The binder covers a mostly helical face of the target, where acidic side chains sit beside greasy ones, bordered by a loop near the start of the chain and a tail at its end. The target is a Nif11 domain-containing protein from Acaryochloris, and the binder is a nanobody, a single antibody domain that makes contact through three CDR loops and parts of its framework. Everything said here about structure or binding is the output of a structure prediction model; none of it was measured in a laboratory. Residues are numbered sequentially along each chain.

Target sequence: MSSSSLLLSRKDALHILSEERGRSPAHPLDPSLISKWCADLGFASGLQEFDEAQMAQLRAMNQHYFQGGSRIELLEKMRNPKWYQSPN

Starting binder: QVQLQESGGGLVQAGGSLRLSCAASGNISSSKSTGWYRQAPGKEREFVAAIYSIGKTMYADSVKGRFTISRDNAKNTVYLQMNSLKPEDTAVYYCASGAWTYWGQGTQVTVSS

Co-folded model of the target and the binder:
């Protein structure tokens, strides 16, 4: 069964982010993290779906914290508008 | 320890097809989210396609209907099927995985008119 979507739901995002942290489906990340991260990223309040660029930002934030980065370090990175794009 | 290896690039006439492969090794699994990006000389790297761990796919508007991303977990490989190629598709194509932490070295695709 093939399917595609232009947007990923909050449930999709939580699943992807949790898996990238090494979490099992039974022990996902706290769903409230998505709301907190959206606020830090400046996304619209109550955003329920994410395009590729928004998802890339959430994934980069997730990786930053997974590697032990601080919020202050992340906010400094985010001063570059392309901070979440691939490394060199 | 090599993590991602692209292959399948080459020279092709406009209207032709190529299939790119992104073979993962080490601790990287093709079941994780994988994306394809491309970079033409003098241009910024741009998104082409992604297949997420949940199985959903996304495509850049410029390639929708012409490119298809897929994966074969048994071979630990993600593919980009590129049909109806145009000269503007000429670029080095990179695959990325592991929340875009791991990148391949790239494979050249050249589309002649």
């Amino acid at each position: 069964m093939s399917s595609s979507s232009l947007l990923l739901s909050r449930k999709d995002a939580l699943h992807i982010l949790s898996e990238e942290r090494g979490r099992s489906p039974a022990h996902p990340l706290d769903p409230s993290l998505i709301s907190k991260w959206c606020a830090d990223l400046g996304f619209a309040s109550g955003l329920q779906e994410f395009d590729e660029a928004q998802m890339a930002q959430l994934r980069a934030m997730n990786q930053h914290y997974f590697q032990g980065g601080s919020r202050i370090e992340l906010l400094e990175k985010m001063r570059n508008p392309k901070w979440y794009q691939s490394p060199n | 320890q090599v993590q991602l290896q692209e292959s399948g690039g080459g020279l092709v006439q406009a209207g032709g097809s190529l299939r790119l492969s992104c073979a993962a090794s080490g601790n990287i699994s093709s079941s994780k989210s994988t994306g394809w990006y491309r970079q033409a000389p003098g241009k910024e790297r741009e998104f082409v396609a992604a297949i997420y761990s949940i199985g959903k796919t996304m495509y850049a508007d410029s390639v929708k209907g012409r490119f298809t991303i897929s994966r074969d977990n048994a071979k630990n490989t993600v593919y980009l099927q590129m049909n109806s190629l145009k000269p503007e598709d000429t670029a080095v194509y990179y695959c990325a995985s592991g929340a875009w932490t791991y990148w391949g070295q790239g494979t050249q695709v050249t589309v002649s008119s």

In the starting model, the binder's second CDR loop does much of the work. Tyr52 and Ile54 pack on the target's Ile16, Lys56 forms a salt bridge with the target's Asp12, and Ser53 hydrogen-bonds to the target's Glu19. In the first loop, Lys32 pairs with the same Glu19. In the third, Ala99 rests on the target's Gln63 and Trp100 on its Arg59. From the framework, Tyr37 hydrogen-bonds to the target's Glu52 and Glu44 pairs with its Lys82. This binder is the first current lead.

Does binding rise after A99T, a substitution in the third CDR loop?

Prediction: no, it stays about flat, and the current lead is kept. Ala99 packs on the target's Gln63, and Thr99 does the same. Elsewhere, the binder's Lys32 loses its packing on the target's Glu19 but no other contact changes. Threonine is only slightly larger than alanine, which probably explains why so little happens.

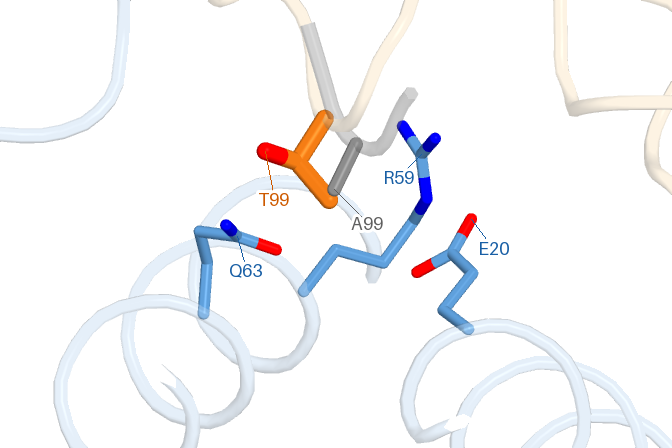
A99T, with the old side chain in gray, the new one in orange and the target's Glu20, Arg59 and Gln63 in blue. These views use one predicted model apiece and draw its polar contacts as dashes; the text goes by what most predictions agree on, which may be fewer bonds.

Does I54M + K56I, a pair in the second CDR loop, strengthen or weaken the complex with the target?

Prediction: it weakens it greatly, so the lead is unchanged. Before, Ile54 packs on the target's Asp12 and Ile16, while Lys56 packs on Leu8 and pairs with Asp12. The model finds no dependable placement for the variant, so its new contacts can't be read. Losing the positive charge opposite Asp12 is a likely contributor, though the pair doesn't separate the two substitutions.

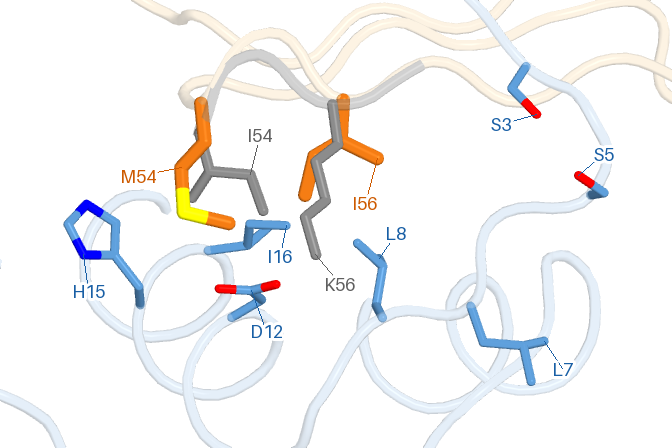
I54M and K56I beside the target's Ser3, Ser5, Leu7, Leu8, Asp12, His15 and Ile16.

Could you kindly say whether the binder attaches better than before after S31E + S33R, both in the first CDR loop?

Prediction: no, it attaches far less well, and the variant is dropped. Ser31 has no lasting contact with the target, and Ser33 only grazes the target's Ile16, Glu20 and Arg59. The new side chains have no reliable modelled position. Arg33 would bring a positive charge near the target's Arg59, which may repel it, but the fault could lie with either substitution.

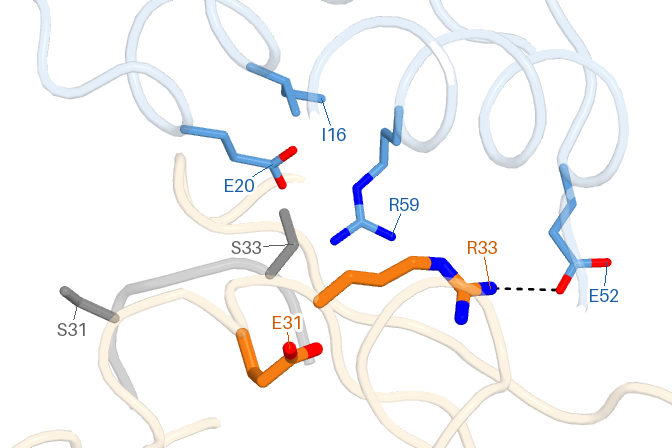
S31E and S33R beside the target's Ile16, Glu20, Glu52 and Arg59.

How does I54V + T101R, one substitution in the second CDR loop and one in the third, compare with the current lead?

Prediction: it probably outperforms it, and becomes the new lead. Val54 keeps the packing on the target's Asp12 and Ile16 and adds His15. Thr101 only brushed the target's Gln63, whereas Arg101 hydrogen-bonds to it. The binder's Lys56 also gains packing on the target's Leu6 and a hydrogen bond to the backbone of Leu7. Arginine's longer, polar side chain plausibly helps, but the credit is shared until the two are tested apart.

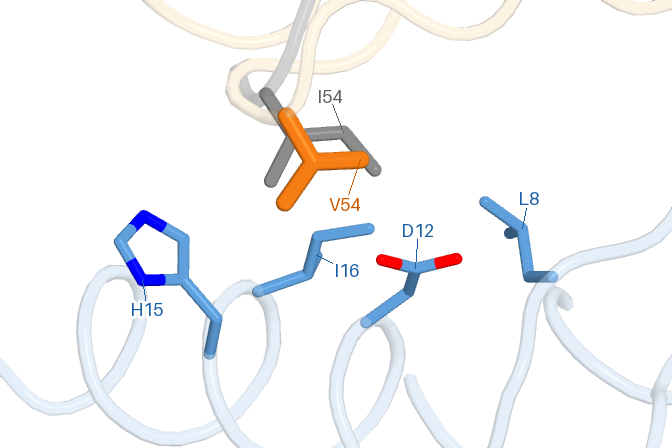
I54V beside the target's Leu8, Asp12, His15 and Ile16.

How does V54I, which restores isoleucine in the second CDR loop while Arg101 stays, change affinity for the target?

Prediction: it probably lowers it, so Val54 remains in the lead. Ile54 packs on the same target residues as Val54: Asp12, His15 and Ile16. The recorded difference is next door, where the binder's Lys56 loses its hydrogen bond to the backbone of the target's Leu7. The extra bulk of isoleucine may disturb that neighbour. Here, at least, valine is the preferred residue.

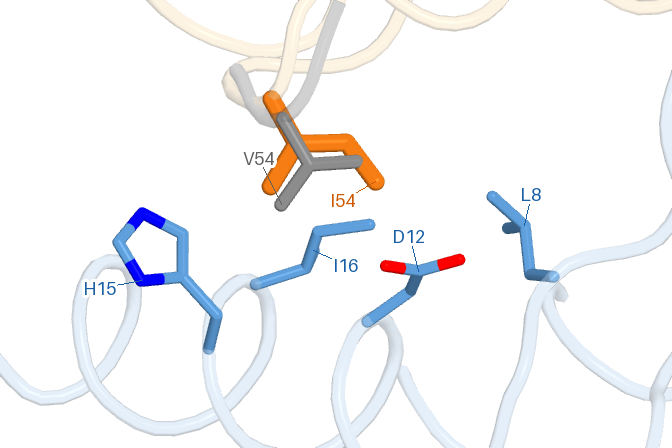
V54I beside the target's Leu8, Asp12, His15 and Ile16.

What is the effect on binding of K32Y + K56I, which replaces a lysine in each of the first two CDR loops?

Prediction: unfavourable, as binding suffers badly; the lead stands. Tyr32 still packs on the target's Glu19 and adds Arg23, Ser24 and Pro25, but the salt bridge to Glu19 is gone. Ile56 keeps packing on Asp12 and gains Ile16, yet loses its salt bridge with Asp12 and its contacts with Leu6, Leu7 and Leu8. The whole binder shifts on the target. Two lost positive charges facing acidic residues are a reasonable explanation, with the share of each unknown.

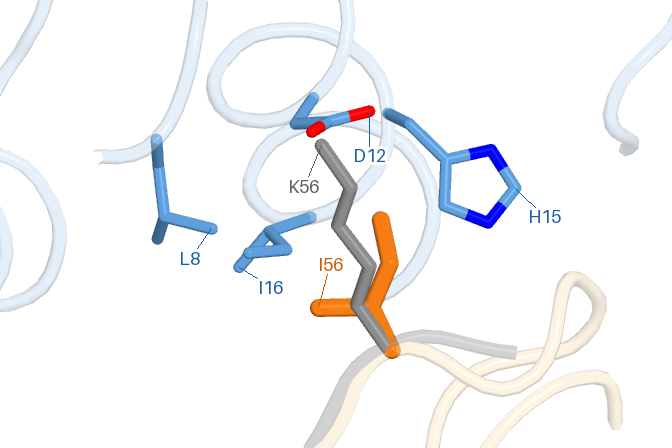
K56I beside the target's Leu8, Asp12, His15 and Ile16, with the old binder laid onto the new pose.

Does binding rise after W100M, a single substitution in the third CDR loop?

Prediction: yes, it rises, and Met100 joins the lead. Trp100 packs on the target's Arg59; Met100 packs on Gln85 instead. Arg59 is now met by the binder's Ala99 and by a hydrogen bond from the backbone of Ser33. There are costs: the binder's Lys32 loses its salt bridge with the target's Glu19, and Lys56 its packing on Leu6. The smaller methionine may leave room for its neighbours to approach Arg59.

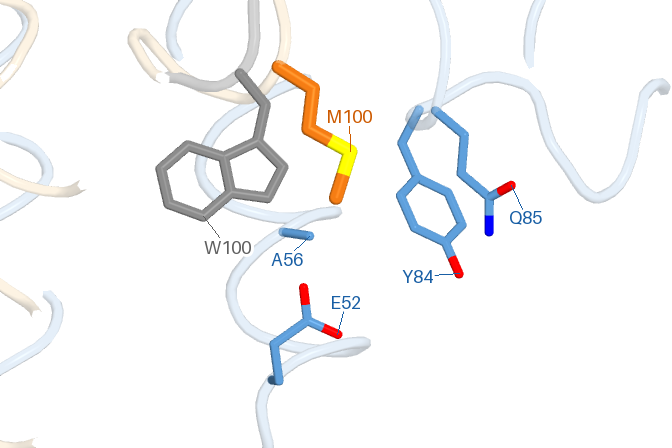
W100M beside the target's Glu52, Ala56, Tyr84 and Gln85, with the old binder laid onto the new pose.

Does Y52W + A99P, in the second and third CDR loops, strengthen or weaken the complex?

Prediction: it weakens it greatly, and the lead is retained. Tyr52 packs on the target's Leu8 and Ile16, and Ala99 on its Arg59. Neither replacement settles into a trustworthy position. Proline is rigid and could distort the third loop, while tryptophan is larger than tyrosine; this pair alone can't say which matters.

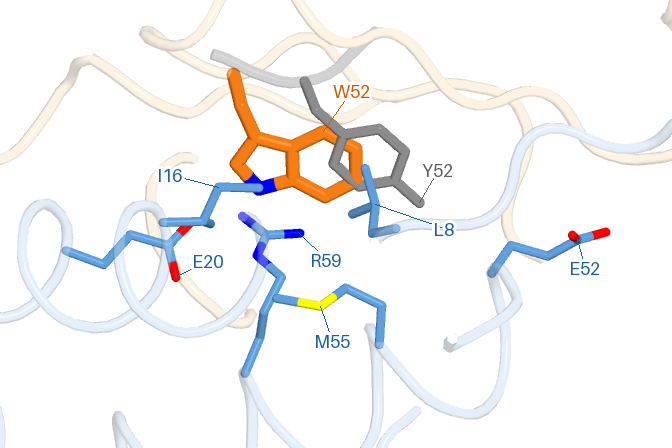
Y52W beside the target's Leu8, Ile16, Glu20, Glu52, Met55 and Arg59.

Could you kindly say whether Y52W by itself, with Ala99 left in place, makes the binder attach better?

Prediction: no, it attaches far less well, so Tyr52 stays. The packing of Tyr52 on the target's Leu8 and Ile16 has no reliable counterpart in the variant. Tryptophan's extra size may not suit the loop as it stands, with Val54 nearby. The substitution is enough for a large loss without proline, so the preceding result says little about A99P.

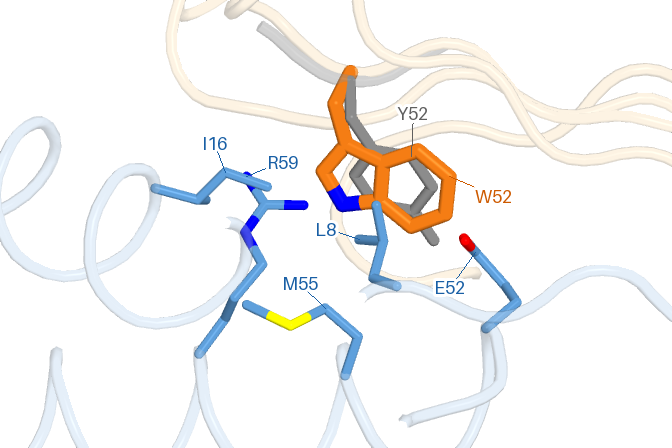
Y52W beside the target's Leu8, Ile16, Glu52, Met55 and Arg59.

How does V54I + K56I, both in the second CDR loop, compare with the current lead?

Prediction: it probably underperforms it by a wide margin, and is not carried forward. Ile54 keeps only His15 of the three target residues that Val54 packs on. Ile56 still packs on the target's Leu8 and Asp12 and adds Ile16, but gives up the salt bridge with Asp12 and the hydrogen bond to the backbone of Leu7. Greasy contact seems a poor exchange for the lost charge, though V54I may contribute too.

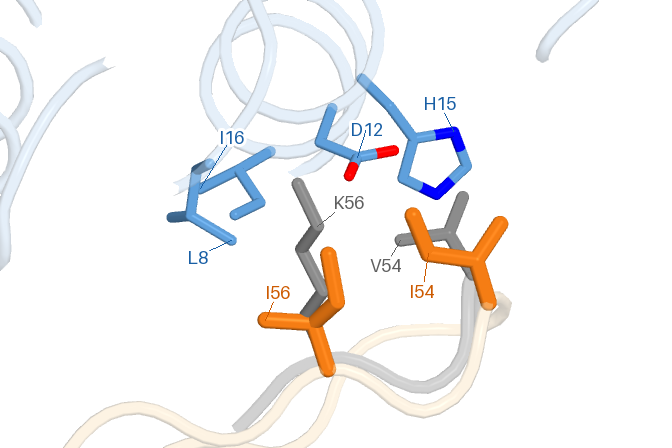
V54I and K56I beside the target's Leu8, Asp12, His15 and Ile16, with the old binder laid onto the new pose.

How does S53V + K56R, again in the second CDR loop, change affinity for the target?

Prediction: it probably lowers it greatly; the lead is unaltered. Ser53 hydrogen-bonds to the target's Glu19, and Lys56 pairs with Asp12. The variant has no dependable pose. Valine's side chain can't hydrogen-bond, so the link to Glu19 is a plausible loss. Arginine keeps the positive charge at position 56, but its own effect is not isolated.

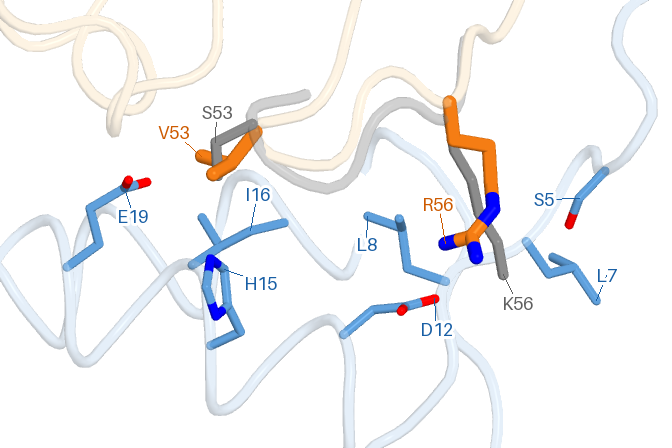
S53V and K56R beside the target's Ser5, Leu7, Leu8, Asp12, His15, Ile16 and Glu19, with the variant laid onto the earlier design's pose.

What is the effect on binding of Y52W + V54I, two second-loop substitutions made together?

Prediction: favourable, as binding improves, and the pair enters the lead. Trp52 keeps Tyr52's packing on the target's Leu8 and Ile16 and extends to Met55 and Arg59. Ile54 holds the same Asp12, His15 and Ile16 as Val54 did. The binder's Met100 lets go of the target's Gln85, and its Ser33 of Arg59. Tryptophan's broad aromatic surface probably helps here, yet Y52W fared badly beside Val54, so its benefit appears to depend on Ile54.

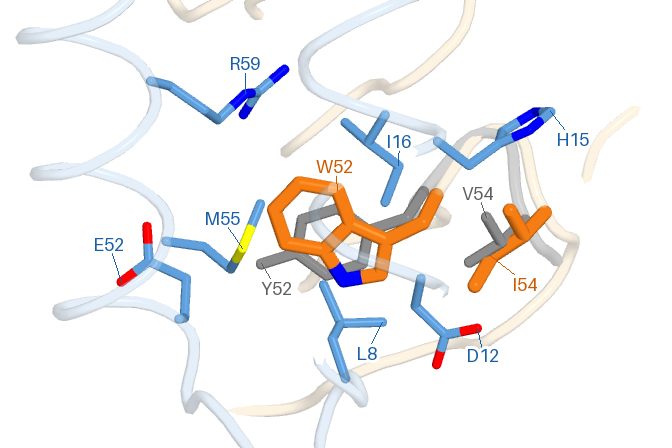
Y52W and V54I beside the target's Leu8, Asp12, His15, Ile16, Glu52, Met55 and Arg59.

Does binding rise after S30V + W52L, in the first and second CDR loops?

Prediction: no, it falls sharply, so Trp52 remains. Trp52 packs on the target's Leu8, Ile16, Met55 and Arg59, while Ser30 merely skims Glu19, Glu20 and Gly22. The model offers no firm position for either new side chain. Leucine is smaller and not aromatic, so it probably can't replace all that tryptophan covers, but S30V is not ruled out as a cause.

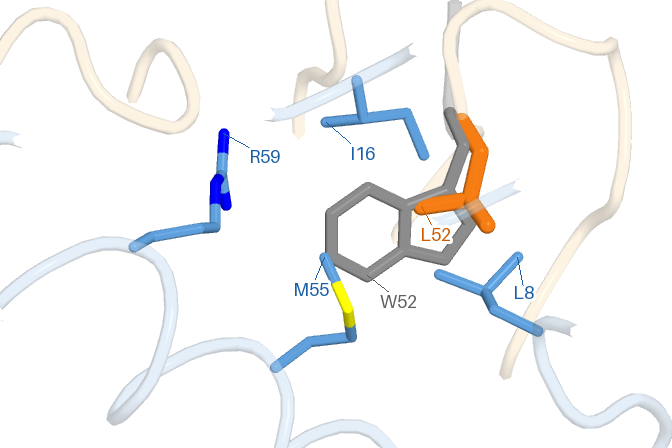
W52L beside the target's Leu8, Ile16, Met55 and Arg59, with the variant laid onto the earlier design's pose.

Does T57W, at the far end of the second CDR loop, strengthen or weaken the complex?

Prediction: it weakens it greatly, and Thr57 is kept. Thr57 lightly touches the target's Leu6, and Trp57 does no more than touch Ser5. Meanwhile the binder shifts: its Glu44 loses the salt bridge with the target's Lys82, Phe47 leaves Glu52 and Trp52 leaves Leu8. A side chain this large is probably too bulky for the spot, displacing good contacts without making its own.

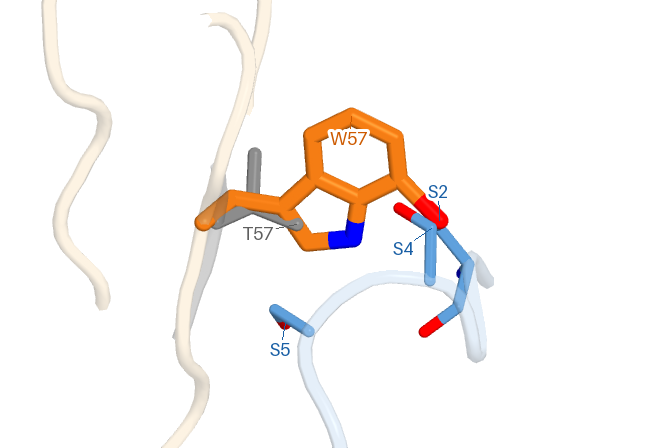
T57W beside the target's Ser2, Ser4 and Ser5, with the old binder laid onto the new pose.

Could you kindly say whether A99V + M100W, neighbours in the third CDR loop, makes the binder attach better than before?

Prediction: no, it attaches far less well, and both original residues stay. Val99 holds the target's Gln63 but exchanges Arg59 for Glu20. Trp100 returns to Arg59, leaving the Ala56 that Met100 packs on, and the binder's Arg101 loses its packing on Gln63. Bulk in this loop seems unwelcome, in keeping with the earlier gain from W100M, though the part played by valine is unknown.

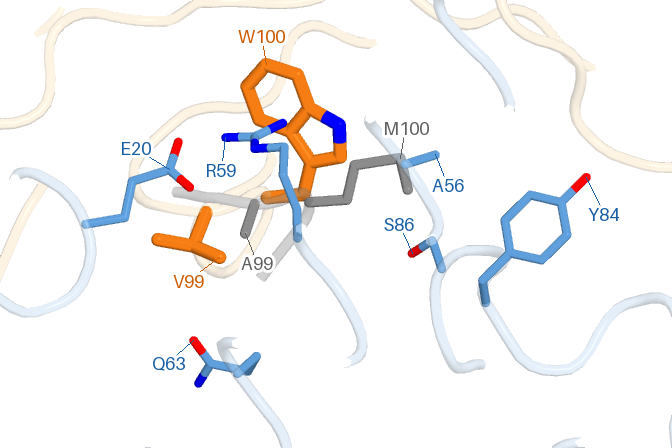
A99V and M100W beside the target's Glu20, Ala56, Arg59, Gln63, Tyr84 and Ser86.

How does R101Y, a lone substitution in the third CDR loop, compare with the current lead?

Prediction: it probably underperforms it, so Arg101 stays. Arg101 packs on the target's Gln63, which Tyr101 hardly reaches. The binder's first loop gains some contacts in return: Ser30 with the target's Glu20, Lys32 with Glu19, and the backbone of Ser33 with Arg59. These evidently don't make up the difference. Tyrosine lacks arginine's length and charge, a likely reason for the weaker hold.

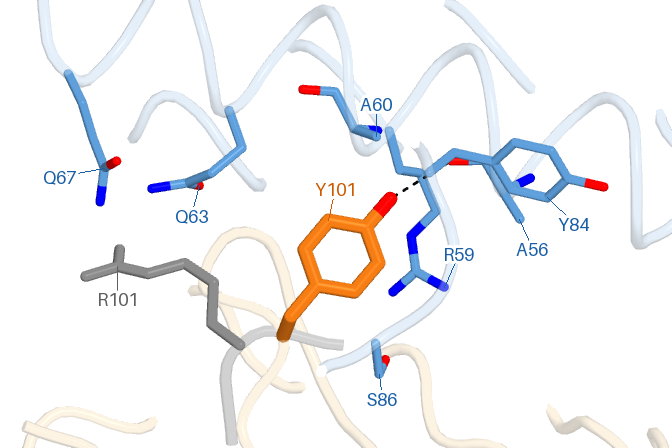
R101Y beside the target's Ala56, Arg59, Ala60, Gln63, Gln67, Tyr84 and Ser86.

How does S33D + K56R, in the first and second CDR loops, change affinity for the target?

Prediction: it probably lowers it greatly, and the lead is untouched. Asp33 gains a salt bridge with the target's Arg59 but sits close to Glu20, which carries the same negative charge. Arg56 keeps the salt bridge with Asp12 and the hydrogen bond to the backbone of Leu7, losing only the packing on Leu6. Repulsion from Glu20 may offset the new bridge, but the contacts don't fully explain so large a drop.

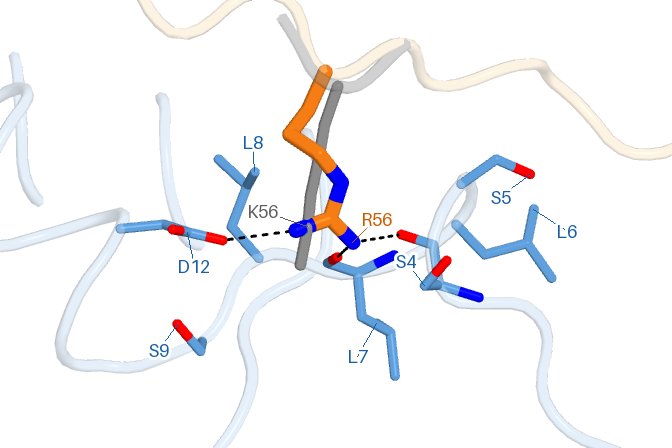
K56R beside the target's Ser4, Ser5, Leu6, Leu7, Leu8, Ser9 and Asp12.

What is the effect on binding of S33W + S53H, which enlarges a serine in each of the first two CDR loops?

Prediction: unfavourable, as binding suffers badly; both serines are kept. Ser33 lies lightly against the target's Ile16, Glu19, Glu20 and Arg59, and Ser53 hydrogen-bonds to Glu19. The variant yields no dependable pose. Two much larger side chains probably crowd a close-fitting region, and the test can't tell which does more harm.

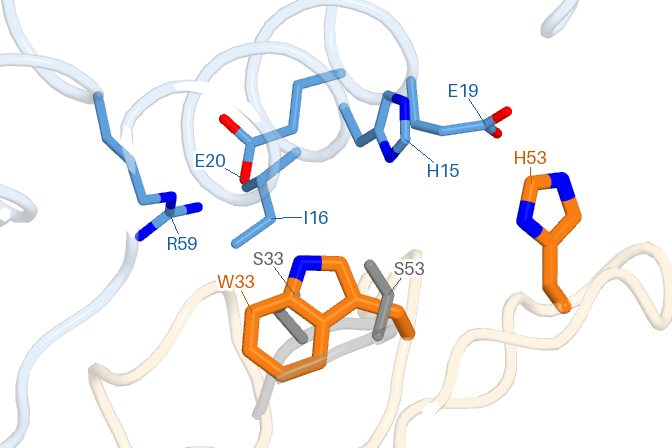
S33W and S53H beside the target's His15, Ile16, Glu19, Glu20 and Arg59.

Does binding rise after S30H + Y59W, at the edges of the interface?

Prediction: no, it stays about flat, and the lead is not replaced. His30 gains packing on the target's Glu19 and Gly22 and a hydrogen bond to the backbone of Glu19. Trp59 packs on Ser3, Ser4 and Ser5, where Tyr59 barely reached, and its backbone hydrogen-bonds to Ser5. The binder's Trp103 loses its packing on Ser86. Contacts at the rim may simply add little; more of them does not guarantee a better prediction.

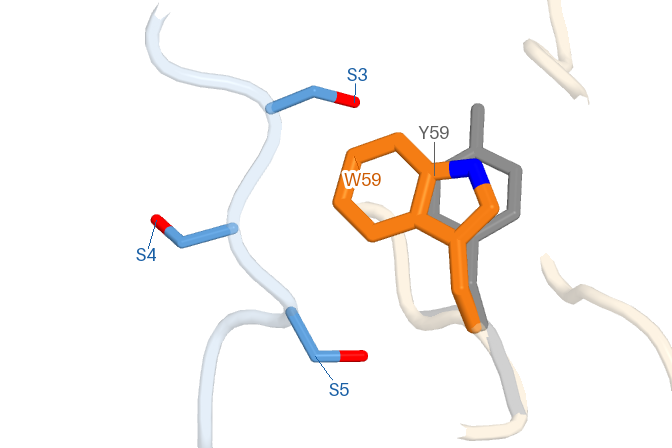
Y59W beside the target's Ser3, Ser4 and Ser5.

Which binder does this leave as the overall best?

Prediction: the lead formed by Y52W + V54I, expected to bind far better than the start. It differs from the starting sequence by Y52W, W100M and T101R, since position 54 has returned to isoleucine.

Final binder: QVQLQESGGGLVQAGGSLRLSCAASGNISSSKSTGWYRQAPGKEREFVAAIWSIGKTMYADSVKGRFTISRDNAKNTVYLQMNSLKPEDTAVYYCASGAMRYWGQGTQVTVSS

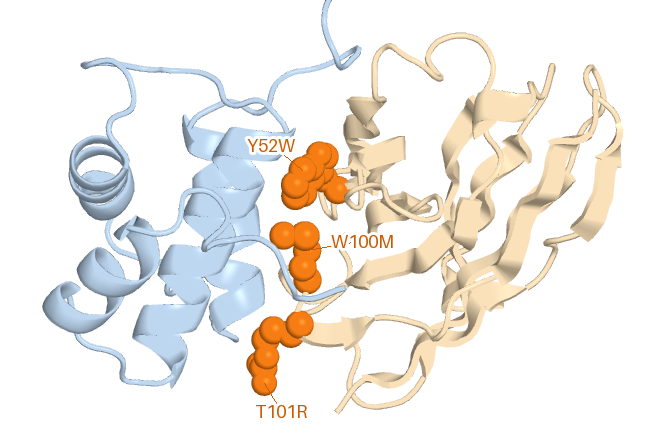
The whole final complex, with the target pale blue, the binder pale orange and the side chains that differ from the start shown as orange spheres.

What, then, does this target want from a binder?

Prediction: the models favor a second CDR loop that matches the target's mix of greasy and acidic residues. At position 52, a broad aromatic side chain suits Leu8, Ile16, Met55 and Arg59, but tryptophan is favored only together with Ile54. Position 54 wants a branched, greasy residue against Asp12, His15 and Ile16, and whether valine or isoleucine is better depends on its surroundings. Position 56 appears to want lysine, facing Asp12 and the Leu6 to Leu8 stretch; every variant that replaced it fell far, though always with a second substitution. Ser53, bonded to Glu19, also looks worth keeping, with the same caution.

In the third loop, the predictions favor methionine over tryptophan at position 100 and arginine over tyrosine at 101, near Gln63. Position 99 tolerates threonine, while valine and proline were never tested alone. Framework contacts also support the final model, including Tyr37 with Glu52, Glu44 with Lys82 and Arg45 with the backbone of Ser86 and Pro87, but none of these was varied.

What to avoid is bulk at position 57 and, less certainly, large or charged residues at 33. Above all, contacts should not simply be counted: a new one helps little if it costs the binder its placement or a well-matched charge.